# Substitutions in an Antibody Fv Against a Bacteroidota Carrier Domain-Containing Protein

The target was a carrier domain-containing protein from Bacteroidota, and the binder was an antibody Fv.

Target sequence: MSALANIQGRIREIVIDVLQADGELVELTNETPFFGTEDHPGVIQDSLAILEIASRLAEEFGLMPSDLGEEAFQNLDTLSEQVARKVQENALAVV

Starting Fv, heavy and light chains: VH: QVQLQQSGGGLVQPGGSMKIFCAASGFLFEDYYLDWVRQSPEKGLEWVAEINNKKYYYETYYAESVKGRFTITRDDSKSRMSLQMNSLRAEDTGIYYCSGEKDDDQYWGQGTTVTVSS VL: DIQLTQTPLSLPVSLGDQASISCRSSQSLLFQDGVILLHWYLQKPGQSPKLLIYKASNRASGVPDRFSGSGSGTDFTLKISSVEAEDLGVYFCSQNVLSETFGGGTKLEIK

Predicted complex (target, then binder):
């Protein structure tokens, strides 16, 4: 299993934990938009949820607040890819 | 004893479809990450597809060369994984292996041959 | 994708010789917490591949200690301290950073 698939699984758990904190069930596919459109609401409706998710990801993966831009938060796939790239970049910098 | 037993395969014409299977015994199948890897003389070993376990929502991943044509699925109650292959091309010819991984343990099936030829 | 280049393509040896196989990656395979996502497989004639070394230097269960892996960043080596007949076959390196790819293989064969 690739490191990307591992990271995506962990990110999914964090996102679901934040979104289901009020006891609501959330179904999340890799392509499910975090932010919605008029016809298809996204799974994240609250900017405080984004901040909580970003905070947990920063702690989990050793990221800085500036490491994840708005473009990373389109769906689970884009978020996972950006997190994985930053983790790899950070590993190289510590050498 | 842990085993992955493969079935299916054979000869198919270009543009055709085929489904191959991988059945497990001797371990808790639902905990494993599952893959298909194929082997040909021209390209060697080539990863094809992966399906995650139930904890990670059975997420699927595909090599770019097969995306949109192949579908990996699993049925944990039957301890079985399958690969549906559509729009087959000559370059899909090879020996297809299934594999399963949990932690540092890894198991491979015996391989099944898929031949795409006129 | 990350490309893996193995050398040599064929390695003829006598039993008891030391053997050394190289794998070079197009990008660093270093990942979180100092983990190196480079693995070695042995495919014996007529068999499926079997995991030999994982994460650059860790022997899989049941692998004799005459096998060792080393390397950093982009350059990796598999060594066999004293080749036995059961070691003959094709050795592959693989990486699984963002996707999984394999090297082209190195055939270990008797002179």
């Amino acid at each position: 299993m690739s490191a990307l698939a591992n990271i995506q699984g962990r990110i999914r758990e964090i996102v679901i934990d934040v979104l289901q904190a009020d006891g609501e069930l959330v179904e999340l596919t890799n392509e499910t938009p975090f932010f919605g459109t008029e016809d298809h609401p996204g799974v994240i409706q609250d900017s405080l949820a984004i901040l909580e998710i970003a905070s947990r990801l920063a702690e989990e993966f050793g990221l800085m607040p500036s490491d994840l831009g708005e473009e990373a938060f389109q769906n689970l796939d884009t978020l996972s890819e950006q997190v994985a790239r930053k983790v790899q970049e950070n590993a190289l910098a510590v050498v | 004893q842990v085993q992955l037993q493969q079935s299916g395969g054979g000869l198919v014409q270009p543009g055709g479809s085929m489904k191959i299977f991988c059945a497990a015994s001797g371990f808790l199948f639902e905990d494993y990450y599952l893959d298909w890897v194929r082997q040909s003389p021209e390209k060697g070993l080539e990863w094809v597809a992966e399906i995650n376990n139930k904890k990670y929502y059975y997420e699927t991943y595909y090599a770019e060369s097969v995306k949109g044509r192949f579908t990996i699925t699993r049925d944990d109650s039957k301890s079985r994984m399958s690969l549906q292959m559509n729009s087959l091309r000559a370059e899909d010819t090879g020996i297809y292996y299934c594999s399963g991984e949990k932690d540092d343990d890894q198991y491979w099936g015996q391989g099944t041959t898929v031949t795409v030829s006129s | 994708d990350i490309q893996l280049t193995q050398t040599p393509l064929s390695l003829p040896v006598s039993l008891g010789d030391q053997a050394s196989i190289s794998c070079r990656s197009s990008q660093s395979l270093l990942f979180q917490d100092g983990v190196i996502l480079l693995h070695w497989y042995l495919q014996k004639p007529g068999q499926s591949p079997k995991l030999l070394i994982y994460k650059a230097s860790n022997r899989a269960s049941g692998v004799p200690d005459r096998f060792s892996g080393s390397g950093s960043g982009t350059d990796f080596t598999l060594k066999i301290s004293s080749v036995e007949a059961e070691d003959l076959g094709v050795y592959f390196c693989s990486q699984n950073v963002l996707s999984e790819t394999f090297g082209g293989g190195t055939k270990l064969e008797i002179k």

Structures and binding effects alike were computed, not measured, and either could be wrong. Residues are numbered sequentially along each chain.

## Heavy p.Tyr33Ile

Under heavy p.Tyr33Ile, the interface with the target was predicted to become weaker, so the starting design remained the running best. Tyr33, in CDR-H1, had rested against the target's Met1. The variant's pose was too uncertain to show what replaced that contact. Isoleucine is smaller and lacks tyrosine's polar hydroxyl, which may have suited this site less well.

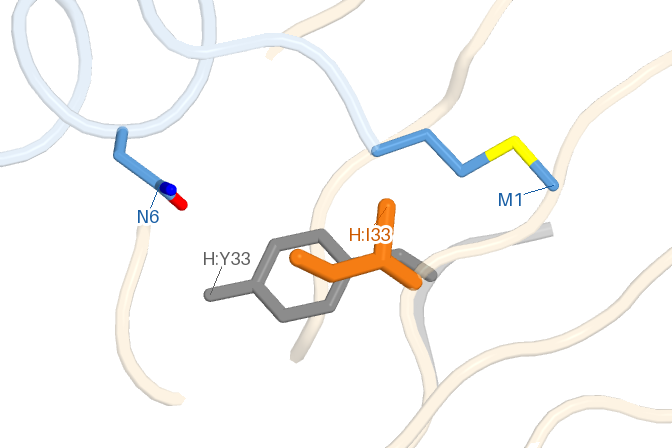
Close-up of heavy p.Tyr33Ile with the target's Met1 and Asn6; the old side chain is gray, the new one orange and the target's residues blue. These views use one predicted model apiece and draw its polar contacts as dashes; only those that persist from model to model count as bonds in the text.

## Light p.Val97Ala

For the binder carrying light p.Val97Ala, association with the target was predicted to be disfavored relative to the running best, which stayed unchanged. Val97, in CDR-L3, had paired through its backbone with the backbones of the target's Ala3 and Leu4. Alanine still has a backbone able to form such bonds, but no reliable pose showed whether they survived. The smaller side chain may have supported the loop less well.

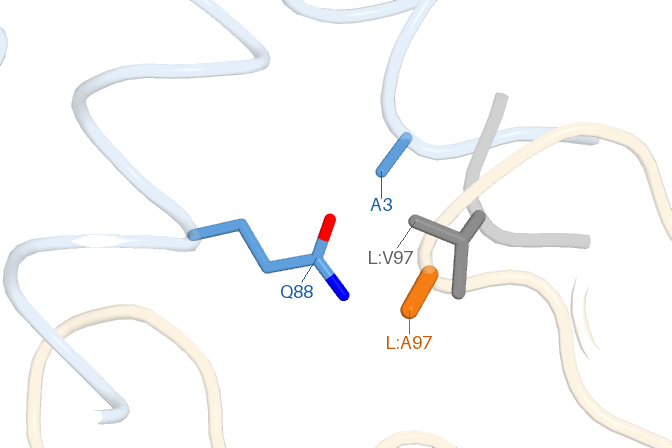
Close-up of light p.Val97Ala with the target's Ala3 and Gln88.

## Light p.Gln32Met

The light p.Gln32Met variant's predicted binding underperformed the running best, and the substitution was not kept. Gln32, in CDR-L1, had lain against the target's Val87. Methionine is also long and flexible but gives up the polar amide, a plausible cost here. The model did not place the variant well enough to test that idea.

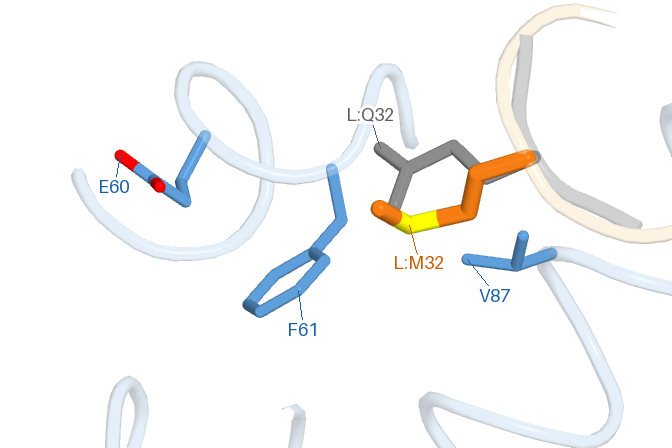
Close-up of light p.Gln32Met with the target's Glu60, Phe61 and Val87.

## Heavy p.Lys55Arg / light p.Asn96Arg

Under heavy p.Lys55Arg / light p.Asn96Arg, the interface was predicted to become weaker, and the starting design was retained. Lys55, in CDR-H2, had only grazed the target's Glu13. Asn96, in CDR-L3, had done more: its side chain hydrogen-bonded to the backbone of Met1, it lay against Ser2, and its backbone paired with that of Ala3. Arginine at 96 is bulkier and charged, which may have disturbed this arrangement, but the two substitutions were not separated and the new pose was unreliable.

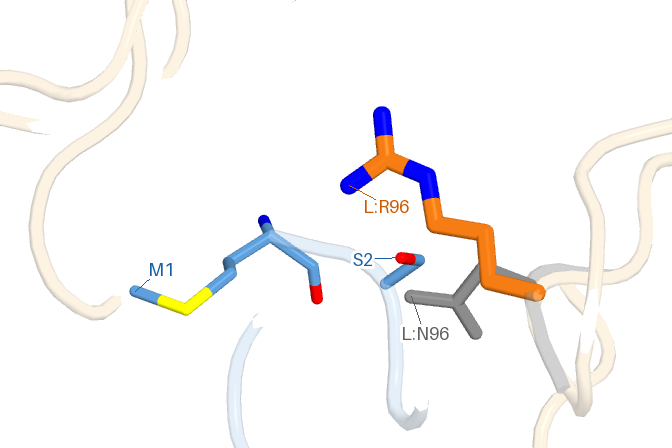
Close-up of light p.Asn96Arg with the target's Met1 and Ser2.

## Heavy p.Tyr56Thr / light p.Gln32Glu / light p.Asn96Leu

For the binder carrying heavy p.Tyr56Thr / light p.Gln32Glu / light p.Asn96Leu, association was predicted to be favored over the running best, and all three substitutions were carried forward. Thr56, in CDR-H2, lost tyrosine's contact with the target's Gly9. Glu32 kept Val87 and added a salt bridge to Arg10, an apt pairing of opposite charges. Leu96 gave up the side-chain hydrogen bond to Met1 but kept Ser2 and the backbone pairing with Ala3. The gain belongs to the set, since no member was tested alone.

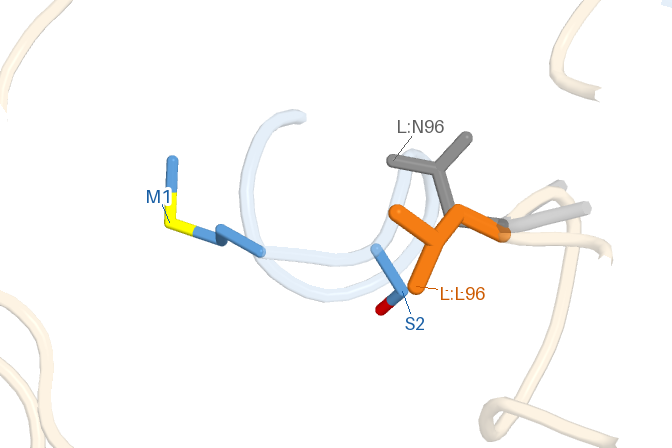
Close-up of light p.Asn96Leu with the target's Met1 and Ser2.

## Heavy p.Tyr33Val / heavy p.Tyr57Ala / light p.Leu98Ile

The heavy p.Tyr33Val / heavy p.Tyr57Ala / light p.Leu98Ile variant was predicted to bind far less well than the running best, which stood. Tyr33 had contacted the target's Met1, and Tyr57, in CDR-H2, had covered Arg12; Leu98, in CDR-L3, had scarcely reached Ser2. Two aromatic side chains were lost together, which may explain the size of the drop, although the pose was unreliable and the shares cannot be divided.

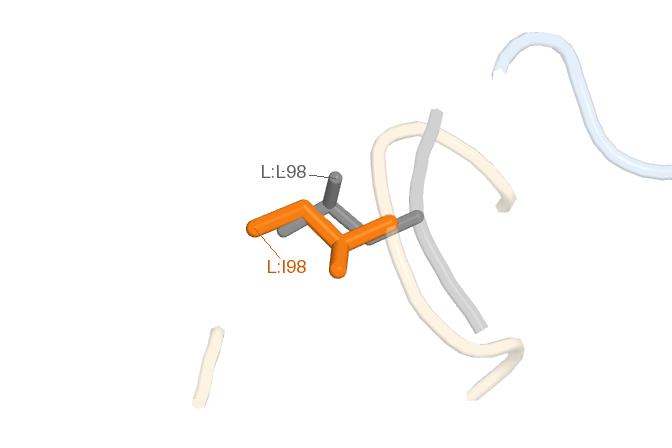
Close-up of light p.Leu98Ile, with the variant laid onto the earlier design's pose and no target residue close enough to be drawn.

## Light p.Leu98Lys

Under light p.Leu98Lys, the interface was predicted to become stronger, and the variant became the running best. Lys98, like Leu98 before it, made only marginal contact with the target's Ser2. Elsewhere, heavy Tyr57 regained a contact with Ile16. These small differences do not clearly explain the gain, but a charged side chain was evidently tolerated at this edge in the model.

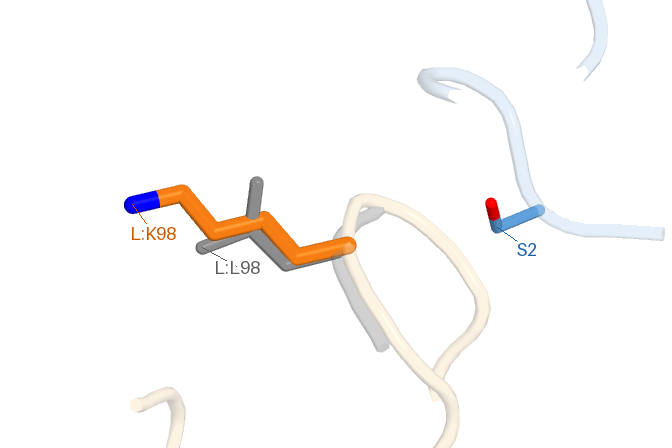
Close-up of light p.Leu98Lys with the target's Ser2.

## Heavy p.Tyr57Ala / heavy p.Glu59Ser / light p.Leu96Tyr

For the binder carrying heavy p.Tyr57Ala / heavy p.Glu59Ser / light p.Leu96Tyr, association was predicted to be disfavored relative to the running best, so none was kept. Tyr57 had covered the target's Arg12 and Ile16; Ala57 only brushed Arg12. Ser59, also in CDR-H2, lost glutamate's salt bridge with Arg12. Tyr96 kept Ser2 and the Ala3 backbone pairing and added Met1. That gain evidently did not offset the rest, though the individual effects remain unresolved.

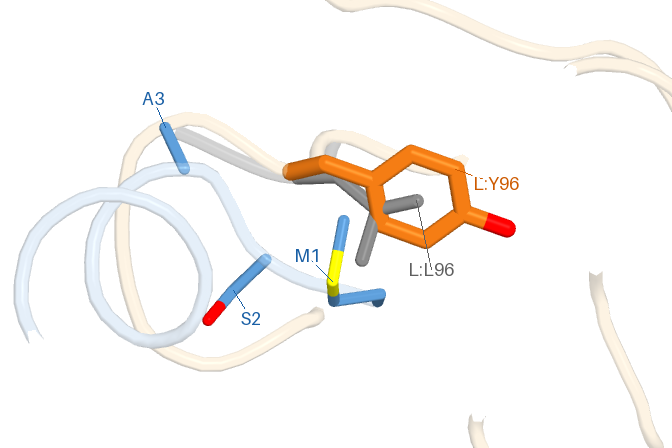
Close-up of light p.Leu96Tyr with the target's Met1, Ser2 and Ala3.

## Heavy p.Tyr57Arg / light p.Leu29Gly / light p.Phe31Trp

The heavy p.Tyr57Arg / light p.Leu29Gly / light p.Phe31Trp variant's predicted binding fell far below that of the running best, which was retained. Tyr57 had contacted the target's Arg12 and Ile16, and Phe31, in CDR-L1, had touched Ala3, Ile7, Ala84, Val87 and Gln88. Leu29, beside it, had barely met Gln88. Arginine at 57 would place like charge near Arg12, a possible penalty, but the uncertain pose and three simultaneous changes prevent attribution.

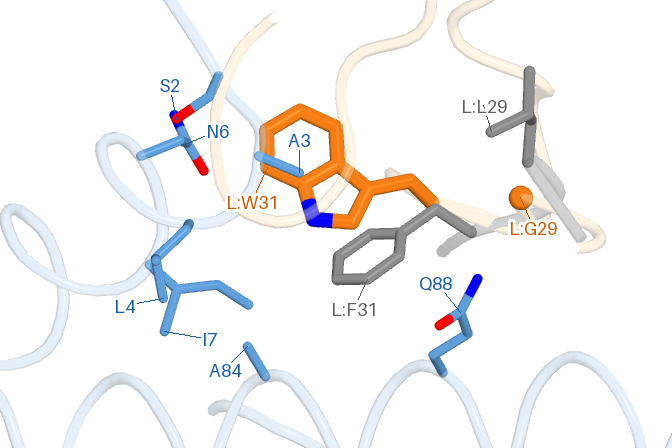
Close-up of light p.Phe31Trp / light p.Leu29Gly, laid onto the earlier design's pose, with the target's Ser2, Ala3, Leu4, Asn6, Ile7, Ala84 and Gln88.

## Heavy p.Tyr57Phe / light p.Glu32Ser

Under heavy p.Tyr57Phe / light p.Glu32Ser, the interface was predicted to become much weaker, and the running best was unchanged. Phe57 preserved the aromatic ring but not the hydroxyl of Tyr57, which had lain against the target's Arg12 and Ile16. Ser32 removed the charge that had bridged to Arg10, and shortened a side chain that had touched Val87. Either loss could have contributed; no dependable pose distinguished them.

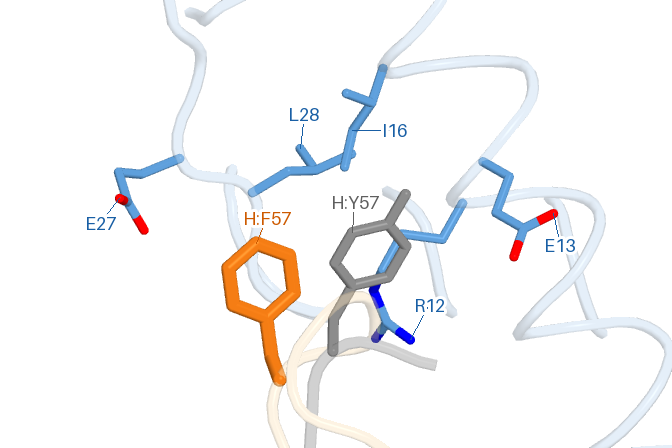
Close-up of heavy p.Tyr57Phe with the target's Arg12, Glu13, Ile16, Glu27 and Leu28.

## Heavy p.Asn52Gln / heavy p.Glu59Gly

For the binder carrying heavy p.Asn52Gln / heavy p.Glu59Gly, association was predicted to be favored over the running best, and both substitutions were carried forward. Asn52, in CDR-H2, had barely met the target's Met1, whereas the longer Gln52 hydrogen-bonded to the backbone of Ala5. Gly59 lost the salt bridge with Arg12. Nearby, Lys55 formed one with Glu13 and Thr56 regained Gly9, while Tyr61 lost Ala5 and its hydrogen bond to Gln8. The new contacts may have outweighed the losses, but the pair was not separated.

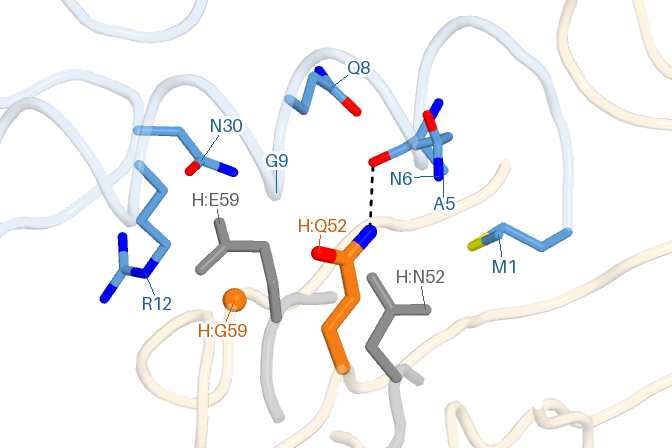
Close-up of heavy p.Glu59Gly / heavy p.Asn52Gln with the target's Met1, Ala5, Asn6, Gln8, Gly9, Arg12 and Asn30.

## Heavy p.Tyr57Ser

The heavy p.Tyr57Ser variant's predicted binding underperformed the running best, and tyrosine was retained. Tyr57 had by then reached the target's Arg12, Glu13, Ile16 and Asp17, with a hydrogen bond to Asp17 and a backbone hydrogen bond to Arg12. Ser57 kept only contact with Arg12. With nothing else substituted, the drop can be assigned to this position, and serine's small size probably accounts for much of it.

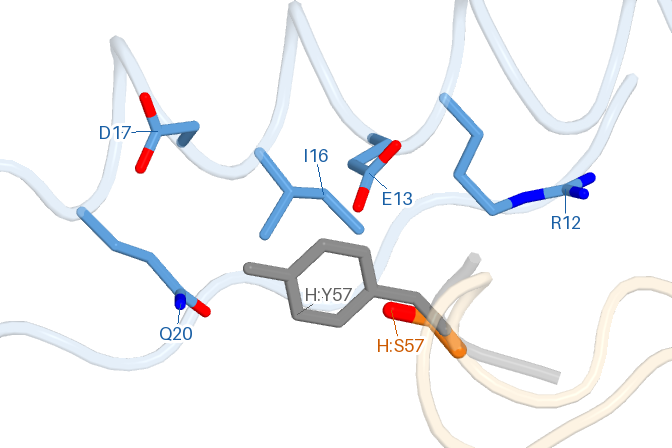
Close-up of heavy p.Tyr57Ser with the target's Arg12, Glu13, Ile16, Asp17 and Gln20.

## Light p.Phe31Tyr

Under light p.Phe31Tyr, the interface was predicted to become stronger, and the variant became the running best. Phe31 had touched the target's Ala3, Ile7, Val87 and Gln88; Tyr31 kept only Ala3 and Val87. Light Glu32 also lost its salt bridge with Arg10, while heavy Tyr33 gained Ala5 and light Val97 regained a backbone pairing with Leu4. The contacts give no clear reason for the gain, though tyrosine does keep the aromatic ring.

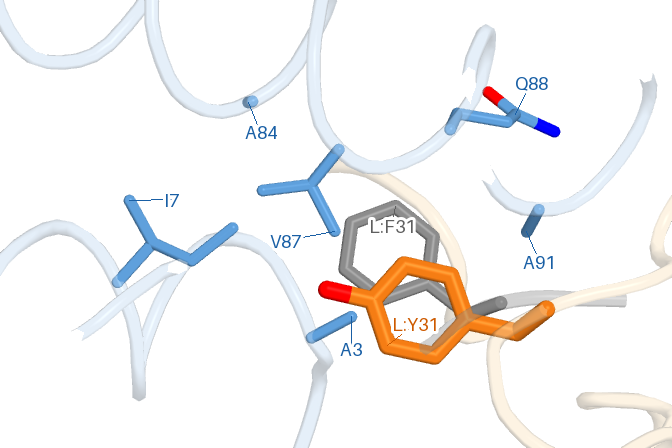
Close-up of light p.Phe31Tyr with the target's Ala3, Ile7, Ala84, Val87, Gln88 and Ala91.

## Heavy p.Glu50Leu

For the binder carrying heavy p.Glu50Leu, association was predicted to be strongly disfavored relative to the running best, which was kept. Both Glu50, in CDR-H2, and Leu50 only grazed the target's Ala5. The visible losses lay elsewhere: Tyr33 left Ala5, Gln52 lost a hydrogen bond to the backbone of Gly9, and light Val97 lost its pairing with Leu4. Removing the negative charge may have unsettled the surrounding contacts.

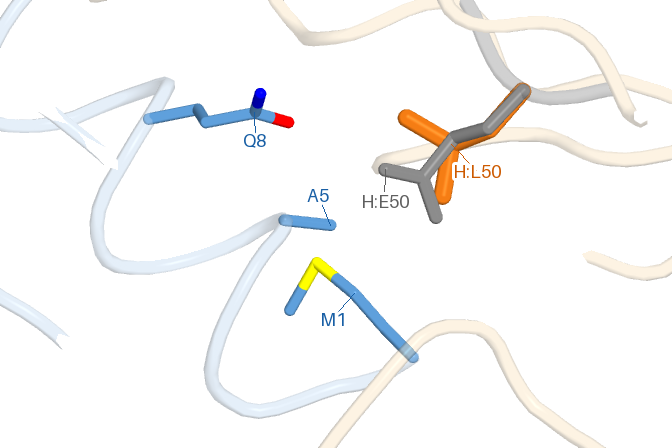
Close-up of heavy p.Glu50Leu with the target's Met1, Ala5 and Gln8.

## Heavy p.Tyr33Glu / heavy p.Asn53Ile / light p.Tyr31Phe

The heavy p.Tyr33Glu / heavy p.Asn53Ile / light p.Tyr31Phe variant's predicted binding paralleled that of the running best, and the substitutions were not carried forward. Glu33 kept the target's Met1 but lost Ala5. Position 53, in CDR-H2, made no steady contact with either residue. Phe31 recovered Ile7 and Gln88, and light Glu32 regained Arg10, but Gln52 lost Gly9 and Val97 lost Leu4. These gains and losses may have balanced.

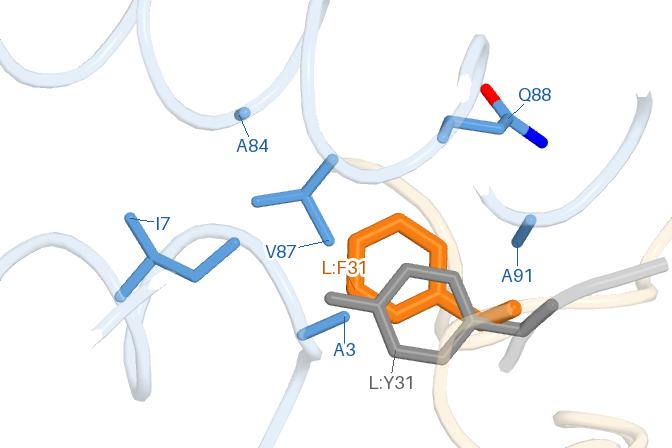
Close-up of light p.Tyr31Phe with the target's Ala3, Ile7, Ala84, Val87, Gln88 and Ala91.

## The Overall Best Design

The overall best was the light p.Phe31Tyr variant, which also carried heavy p.Asn52Gln, p.Tyr56Thr and p.Glu59Gly and light p.Gln32Glu, p.Asn96Leu and p.Leu98Lys. Its predicted binding was far better than that of the starting design.

Final Fv, heavy and light chains: VH: QVQLQQSGGGLVQPGGSMKIFCAASGFLFEDYYLDWVRQSPEKGLEWVAEIQNKKTYYGTYYAESVKGRFTITRDDSKSRMSLQMNSLRAEDTGIYYCSGEKDDDQYWGQGTTVTVSS VL: DIQLTQTPLSLPVSLGDQASISCRSSQSLLYEDGVILLHWYLQKPGQSPKLLIYKASNRASGVPDRFSGSGSGTDFTLKISSVEAEDLGVYFCSQLVKSETFGGGTKLEIK

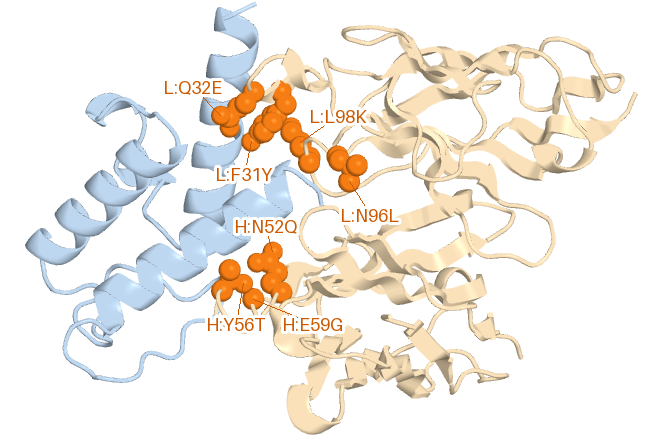
The whole final complex, with the target pale blue, the binder pale orange and the side chains that differ from the start shown as orange spheres.

## What This Target Wants From a Binder

The predictions favored a tyrosine at heavy 57, facing the target's Arg12, Glu13, Ile16 and Asp17. Serine alone weakened binding, and alanine, arginine and phenylalanine appeared only in combinations that fared worse. Both the ring and the hydroxyl may therefore matter.

At heavy 33, near Met1, tyrosine was favored over isoleucine. Valine appeared in a losing combination, whereas glutamate appeared in one that broke even, so small nonpolar side chains are the ones to avoid. Glutamate at heavy 50 is best kept, despite its faint contact. Glutamine at 52 and glycine at 59 were favored as a pair, so the lost salt bridge at 59 was evidently dispensable in that setting.

In the light chain, position 31 favored an aromatic side chain of moderate size facing Ala3 and Val87: tyrosine surpassed phenylalanine when tested alone, and tryptophan appeared only in a losing combination. At 32, glutamate is the better-supported choice and methionine the one to avoid, although the salt bridge to Arg10 came and went. Leucine at 96 sat well against Ser2, but only combinations tested it. Valine at 97 was favored over alanine beside the Ala3–Leu4 backbone, and lysine over leucine at 98, for reasons the contacts leave open.